# A two-helix minibinder against a calponin-homology domain

The target was a calponin-homology (CH) domain-containing protein from Umbelopsis, and the sequence used may represent just one of its domains.

Target sequence: MSFSISEAAMSDAFVEWINTFEHKSHDVDSLVELTDGVILSQVLQEIDPTWFKALSPVTETSDNWMLRFNNLKKLHKLIVRYYEEILGQDIESIPSVNLNAIAKDADSKDLLRLCQLVVALAVQSDNNNMYIELIQSLTQKSQHALMVSIEEVTSSYT

Starting design: NRRRRRRRKIIRILIELALSFIEKNLSELEEEEDEDDDDEDEEEGEEKAEQIAYWKAFVARKMKLL

A model of the two together, with the target as the first chain:
Amino acid sequence: MSFSISEAAMSDAFVEWINTFEHKSHDVDSLVELTDGVILSQVLQEIDPTWFKALSPVTETSDNWMLRFNNLKKLHKLIVRYYEEILGQDIESIPSVNLNAIAKDADSKDLLRLCQLVVALAVQSDNNNMYIELIQSLTQKSQHALMVSIEEVTSSYT
Amino acid sequence: NRRRRRRRKIIRILIELALSFIEKNLSELEEEEDEDDDDEDEEEGEEKAEQIAYWKAFVARKMKLL
Repeated sequence: MSFSISEAAMSDAFVEWINTFEHKSHDVDSLVELTDGVILSQVLQEIDPTWFKALSPVTETSDNWMLRFNNLKKLHKLIVRYYEEILGQDIESIPSVNLNAIAKDADSKDLLRLCQLVVALAVQSDNNNMYIELIQSLTQKSQHALMVSIEEVTSSYT
Repeated sequence: NRRRRRRRKIIRILIELALSFIEKNLSELEEEEDEDDDDEDEEEGEEKAEQIAYWKAFVARKMKLL
């Protein structure tokens, strides 16, 4: 179906958009690089530096997934609270994200769900024109994918 | 109330994104029709046209909510 967006196309769109942010520590090649929450925390800190704090990188250990999970919990809690307290959404209307699947398995569907929360947050933020312009600078395929993502996150209360 | 105002703000943001998308990509589609084509350009043009139609329908639906 021409309206269906593959996971690969959606992932490419988020990589493209995330890499337009200036204050993250490095560009990423894939969403798998987001599993410790650090890059997304830096993106969110750029969006709202009073609400979000950049997280500490996870160093190599045999049990790195627990450290990634703890970072993801901290970040996700602040994201959900932003939606509730700043954007005025009921907690039940906020799409769920399986943080265990991200931390343990780099699950692509849950990584996408987390990224979708971030882009929808950005376009609803106080300084949203900047983040909308970053979307508009991307390829048409990526713009379409990100706009569908924003629509999906916001559809429950629009 | 506050929730109703935020709902209207979101709808306006989505409409602005969709209208900008339509304007930019309709202009680019028209430019491509003037050039010599190959198979990849034709498939991309069909995808672009379908996406533009999607967002035109979106705008029509959401304007009713304002």

All structures and binding effects described here were predicted by computation, and none was measured.

The 66-residue binder met the target with two helices. In helix 1, R3 formed a salt bridge with target D90, and R6 hydrogen-bonded to the backbone of target I86. Binder I10, I13, L14 and L17 made a nonpolar stripe across a target surface that included V123, Q124, I132, M147, I150 and T154. Further along, binder F21 rested against target Q140, Q143, H144 and M147. Helix 2 brought Q51 and W55 to target H144, and Y54 and F58 to target E151.

Each mutant was made from, and compared with, the best design at that point, called the parent. All replacements were in the binder.

## R2Y+K48A

The R2Y+K48A mutant was predicted to bind as well as the parent. At the start of helix 1, R2 had no stable partner, whereas tyrosine hydrogen-bonded to the backbone of target I86. In helix 2, alanine gave up most of the lysine's contact with target Q140. The changes may have cancelled, or both may have mattered little.

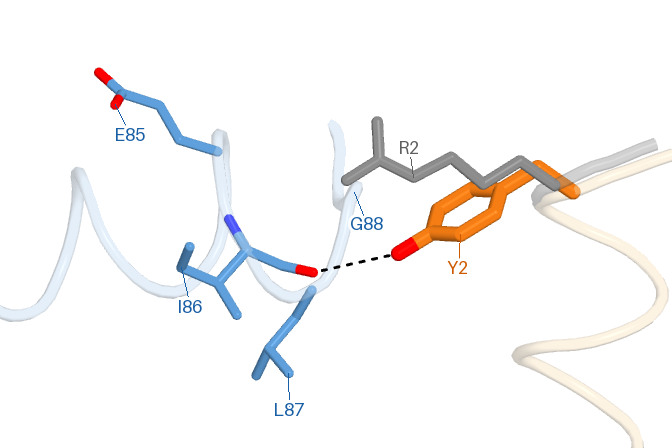
R2Y beside target E85, I86, L87 and G88, with the old side chain gray, the new one orange and target residues blue. Here and below, any dashes link polar atoms that lie close in one sampled model; only those that persist from model to model count as bonds in the text.

## K9H

K9H was flagged as probably neutral for predicted affinity. The helix 1 lysine only grazed target Q124 and N128, and histidine grazed N128 alone, so there was apparently little to lose.

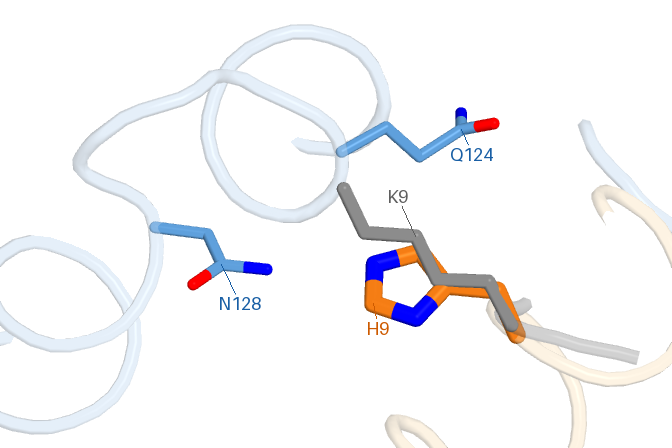
K9H near target Q124 and N128.

## R6A

If tested, R6A was expected to come out level with the parent. Alanine lost the arginine's hydrogen bond to the backbone of target I86 and merely brushed target L87 and Q89. A bond near the edge of an interface competes with water, which may explain why this one was dispensable.

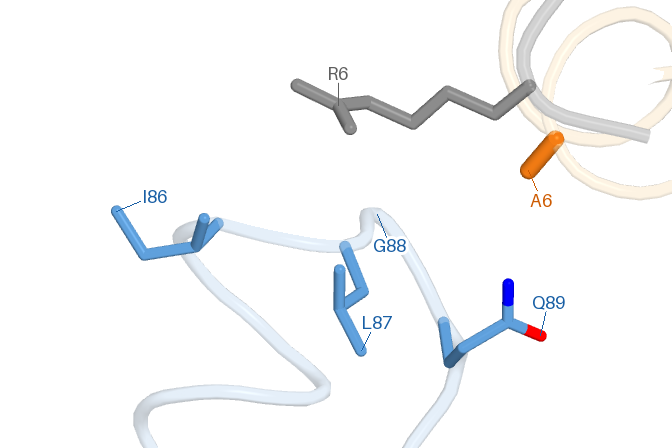
R6A next to target I86, L87, G88 and Q89.

## R2Y+Y54H

In the model, R2Y+Y54H bound the target about as well as the parent. Y2 again reached the backbone of target I86. In helix 2, histidine kept the tyrosine's contact with target F3 but lost its hydrogen bond to target E151, suggesting that this bond was not essential.

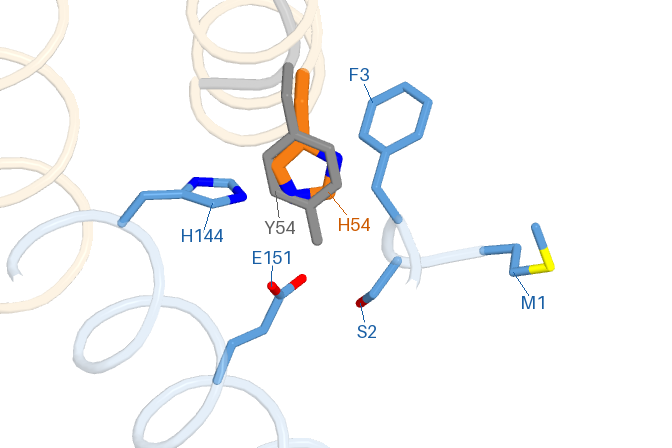
Y54H with target M1, S2, F3, H144 and E151.

## L14Q

L14Q brought a predicted gain in affinity. Leucine, in the middle of the helix 1 stripe, had lain against target I150. Glutamine preserved that contact and added a hydrogen bond to target E151. Its methylene groups can cover a nonpolar neighbor while its amide donates to a carboxylate, a combination that probably suited this mixed surface.

The surroundings adjusted too. Binder Y54 released target E151, binder K62 formed a salt bridge with it, and binder I13 and L17 gained contact with target I132 and Q136, respectively. The L14Q mutant became the parent.

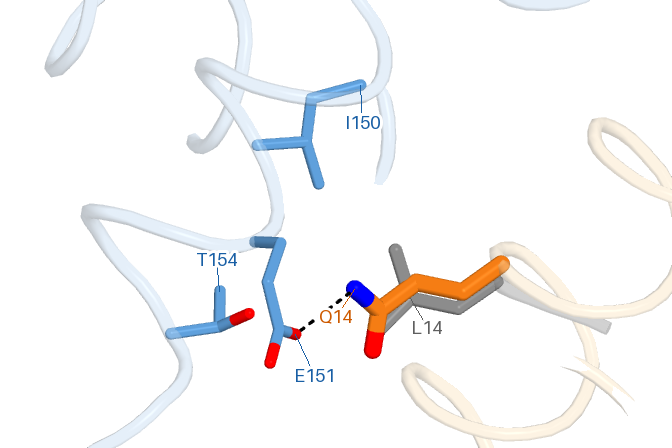
L14Q among target I150, E151 and T154.

## E16N+Q51E

The expectation for E16N+Q51E was a tie with the parent. Asparagine in helix 1 lost only the glutamate's faint contacts with target I132 and Q136. In helix 2, E51 reproduced both the glutamine's hydrogen bond to target Q140 and its packing against target H144, as their similar shapes would allow.

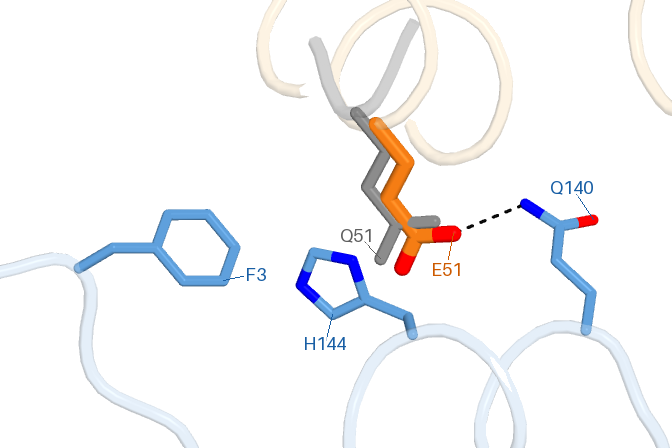
Q51E facing target F3, Q140 and H144.

## F21R+E50D

F21R+E50D was predicted to be a far worse binder than the parent. The mutant could not be placed reliably on the target, so its contacts were unknown. In the parent, F21 covered target Q140, Q143, H144 and M147, while E50 in helix 2 touched target F3. Exchanging a well-packed ring for a flexible, charged chain was the likelier cause, although this pair alone could not establish that.

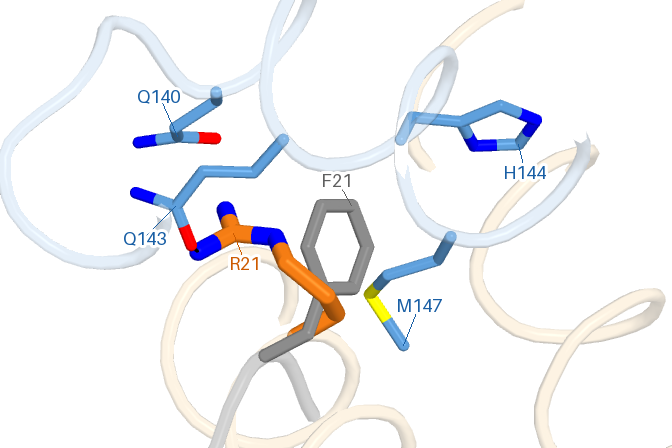
F21R and target Q140, Q143, H144 and M147.

## S20D+Q51L

S20D+Q51L was flagged for a likely rise in predicted affinity. Serine in helix 1 had by now only a slight contact with target Q136, and aspartate lay more fully against it. Leucine at position 51 gave up the hydrogen bond to target Q140, kept the contact with target H144 and reached target F3.

A nonpolar side chain plausibly suited those two rings better than glutamine or glutamate had. Neither replacement was tried alone, however, so the gain belonged to the pair. Both were carried forward, with L14Q, in the new parent.

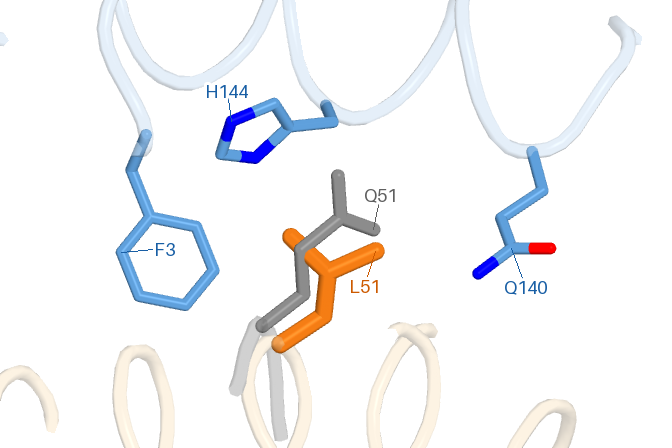
Q51L alongside target F3, Q140 and H144.

## E50R

Put to a test, E50R was expected to match the parent. Arginine leaned on target F3 as glutamate had, and binder L17 picked up target I135. Indifference to a charge reversal suggested that the contact relied on the aliphatic part of the side chain.

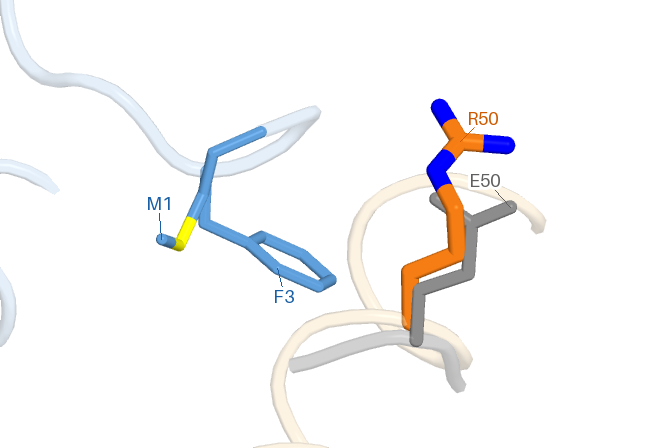
E50R near target M1 and F3.

## R6Q

The R6Q mutant was modelled as an equally good binder. Glutamine stayed against target L87 but traded the arginine's hydrogen bonds to the backbone of target I86 and L87 for one to target Q124. Nearby, binder K9 bonded to the backbone of target Q124. Together with R6A, this suggested a permissive position.

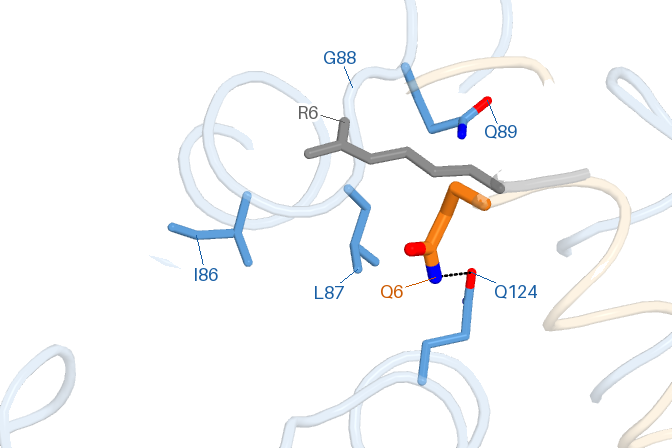
R6Q with target I86, L87, G88, Q89 and Q124.

## R2H

R2H registered no appreciable change in predicted affinity. Neither arginine nor histidine held a lasting contact with the target, consistent with a position facing solvent.

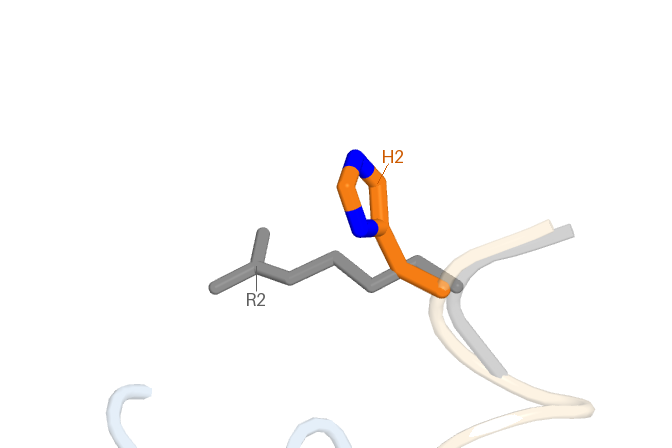
R2H, with no target residue close enough to be drawn.

## I10L+F58L

I10L+F58L was expected to fall behind the parent if tested. L10 retained the isoleucine's contacts with target Q124 and T154 and added target Y157. In helix 2, F58 had rested against target E151, which the smaller leucine scarcely reached. The lost aromatic cover was the more obvious liability, though the two replacements were not separated here.

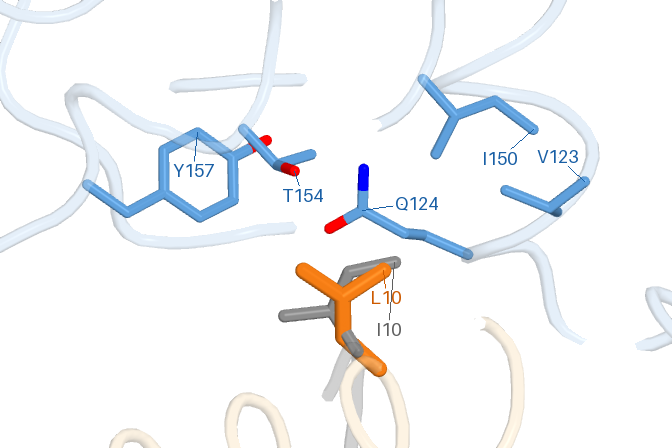
I10L among target V123, Q124, I150, T154 and Y157.

## Q14Y+W55Y

Q14Y+W55Y was a poorer binder than the parent in the prediction. Q14 had been hydrogen-bonding to target E151 and T154. Tyrosine kept the T154 bond but only lay against E151, and it left target I150 for T158. Binder I10 and I13 also lost their respective contacts with target Q124 and I132, as if the bulky ring had shifted helix 1.

At position 55, tyrosine preserved the tryptophan's hydrogen bond to target H144 and its packing with H144 and M147, but no longer reached target V148. Either replacement, or both, could have caused the decline.

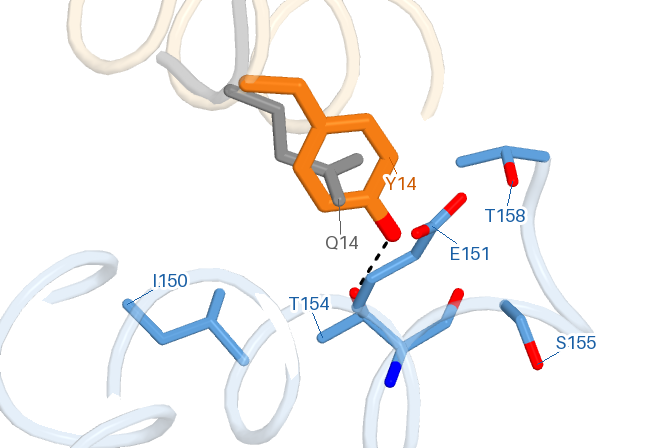
Q14Y beside target I150, E151, T154, S155 and T158.

## K48Q+E50D

K48Q+E50D was flagged as making little difference to predicted affinity. Glutamine lost the lysine's marginal contact with target Q140, and aspartate kept the glutamate's contact with target F3. Tolerance of E50D here strengthened the inference that F21R had driven the earlier large loss.

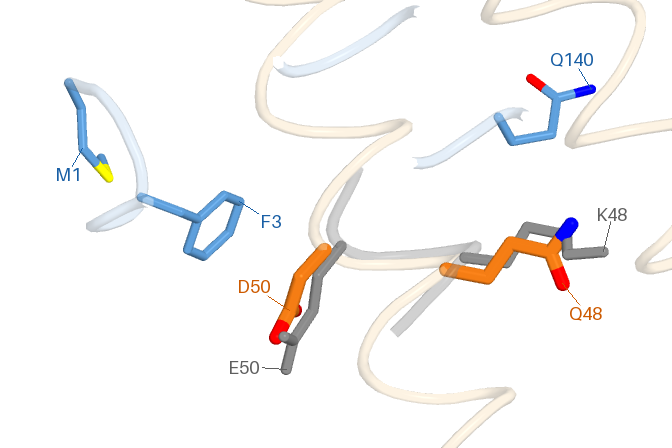
E50D and K48Q with target M1, F3 and Q140.

## K24Q

The forecast placed K24Q level with the parent. Lysine, late in helix 1, had hydrogen-bonded to the backbone of target Q136, whereas glutamine bonded to target Q143. One polar contact apparently substituted for the other.

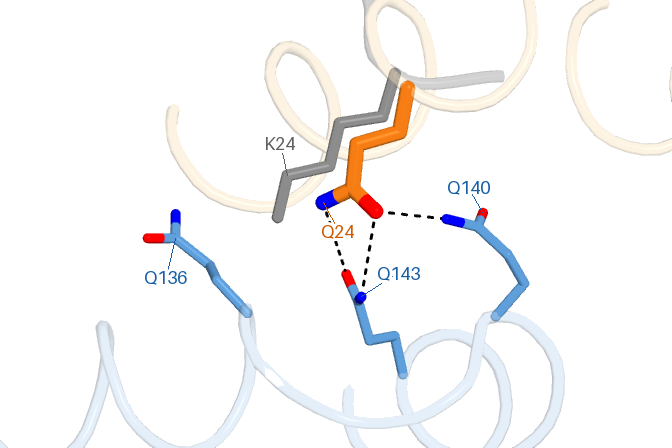
K24Q near target Q136, Q140 and Q143.

## I10L+F21Y

I10L+F21Y was computed to bind as well as the parent. L10 kept target Q124 and T154 and extended to Y157 and T158, while Y21 covered the same target patch as phenylalanine. Since leucine was accepted at position 10 here, F58L became the stronger suspect in I10L+F58L.

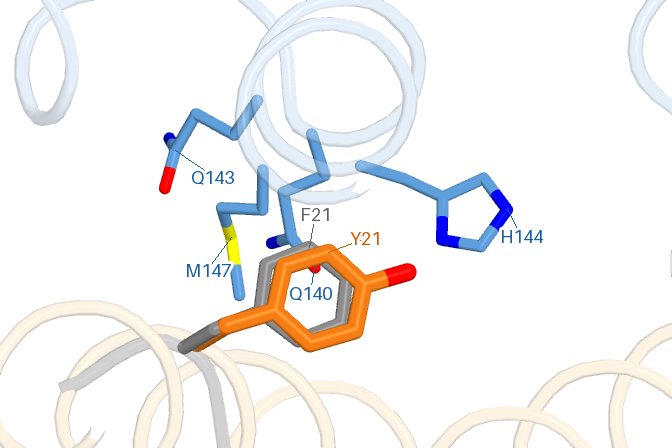
F21Y, from the double mutant, against target Q140, Q143, H144 and M147.

## F21Y

F21Y alone left predicted affinity essentially unchanged. The ring still lay against target Q140, Q143, H144 and M147, and its hydroxyl added no hydrogen bond to the target. The aromatic face seemed to be what counted. This result also made it unlikely that F21Y had concealed a cost of I10L.

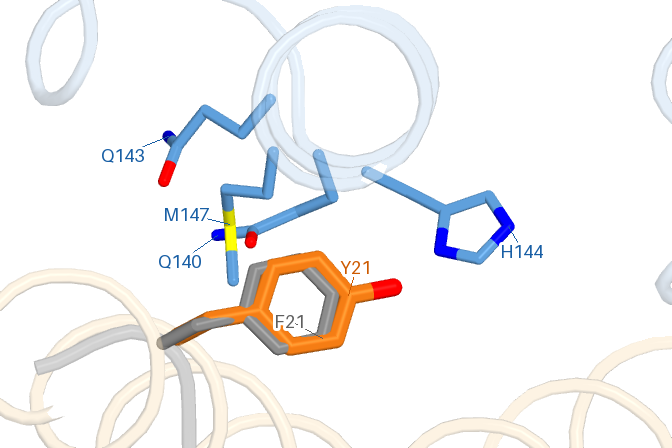
F21Y, as a single replacement, against target Q140, Q143, H144 and M147.

## E50W+W55N

If tested, E50W+W55N was expected to trail the parent by a wide margin. W50 kept the contact with target F3 and added target S2. N55, however, lost the tryptophan's hydrogen bond to target H144 and its contact with V148, and only skimmed H144 and M147. Binder F21 also lost target Q143, and binder Y54 lost target F3.

Position 50 had accepted other replacements, so removal of the large indole at 55 was the probable cause, although a cost from the bulk of W50 could not be excluded.

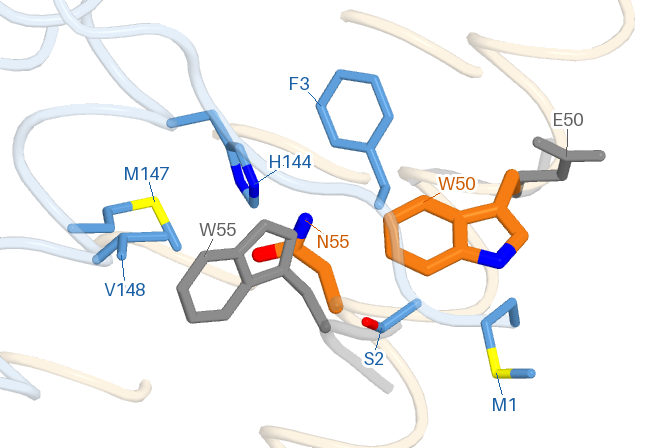
W55N and E50W with target M1, S2, F3, H144, M147 and V148.

## E50G

The E50G mutant was predicted to be as good a binder as the parent. Glycine surrendered nearly all of the glutamate's contact with target F3, implying that this contact had contributed little.

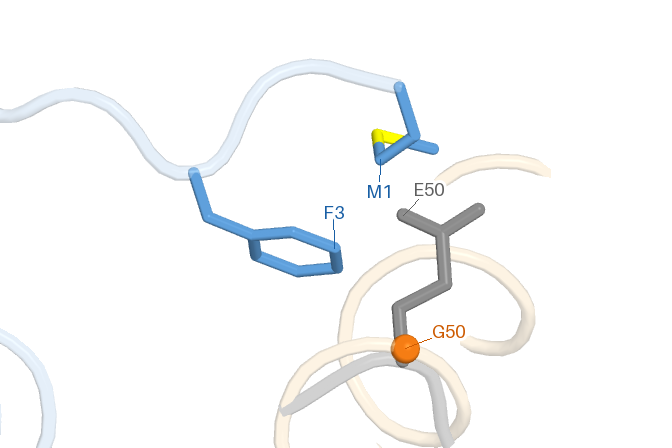
E50G near target M1 and F3.

## The final design

The best design overall was L14Q+S20D+Q51L. It was predicted to bind better than the starting design, and its interface was modelled with confidence.

Final sequence: NRRRRRRRKIIRIQIELALDFIEKNLSELEEEEDEDDDDEDEEEGEEKAELIAYWKAFVARKMKLL

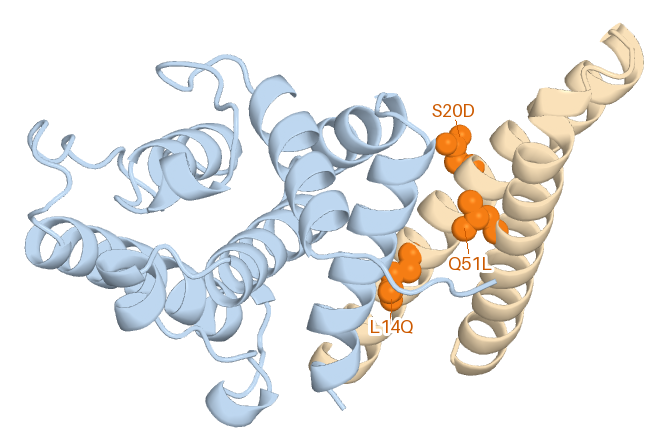
The final complex, with the target pale blue, the binder pale orange and the side chains that differ from the start shown as orange spheres.

## What the target wants from a binder

The predictions favored large aromatic side chains against the target helix running from Q140 to E151. Binder position 21 accepted phenylalanine or tyrosine over target Q140, Q143, H144 and M147. Tryptophan at 55 spanned target H144, M147 and V148 while hydrogen-bonding to H144, and phenylalanine at 58 covered target E151. Arginine at 21, asparagine or tyrosine at 55 and leucine at 58 appeared only in mutants with weaker predicted binding. They are best avoided, with the caveat that each came with a second replacement.

The clearest single preference was for glutamine over leucine at binder position 14, where it could touch target I150 and hydrogen-bond to E151 and T154. Tyrosine there belonged to a less favorable pair. The flanking stripe remained nonpolar, with isoleucine or leucine at 10, while I13 and L17 were never varied. The predictions also favored aspartate at 20, against target Q136, together with leucine at 51, against target F3 and H144.

Binder positions 2, 6, 9, 16, 24 and 48 tolerated the replacements tried, as did 54 with histidine and 50 with arginine, aspartate or glycine. Making or breaking hydrogen bonds at these positions scarcely moved predicted affinity. The predictions instead favored keeping the aromatic core intact and matching the residues around it to the polar and nonpolar groups they face.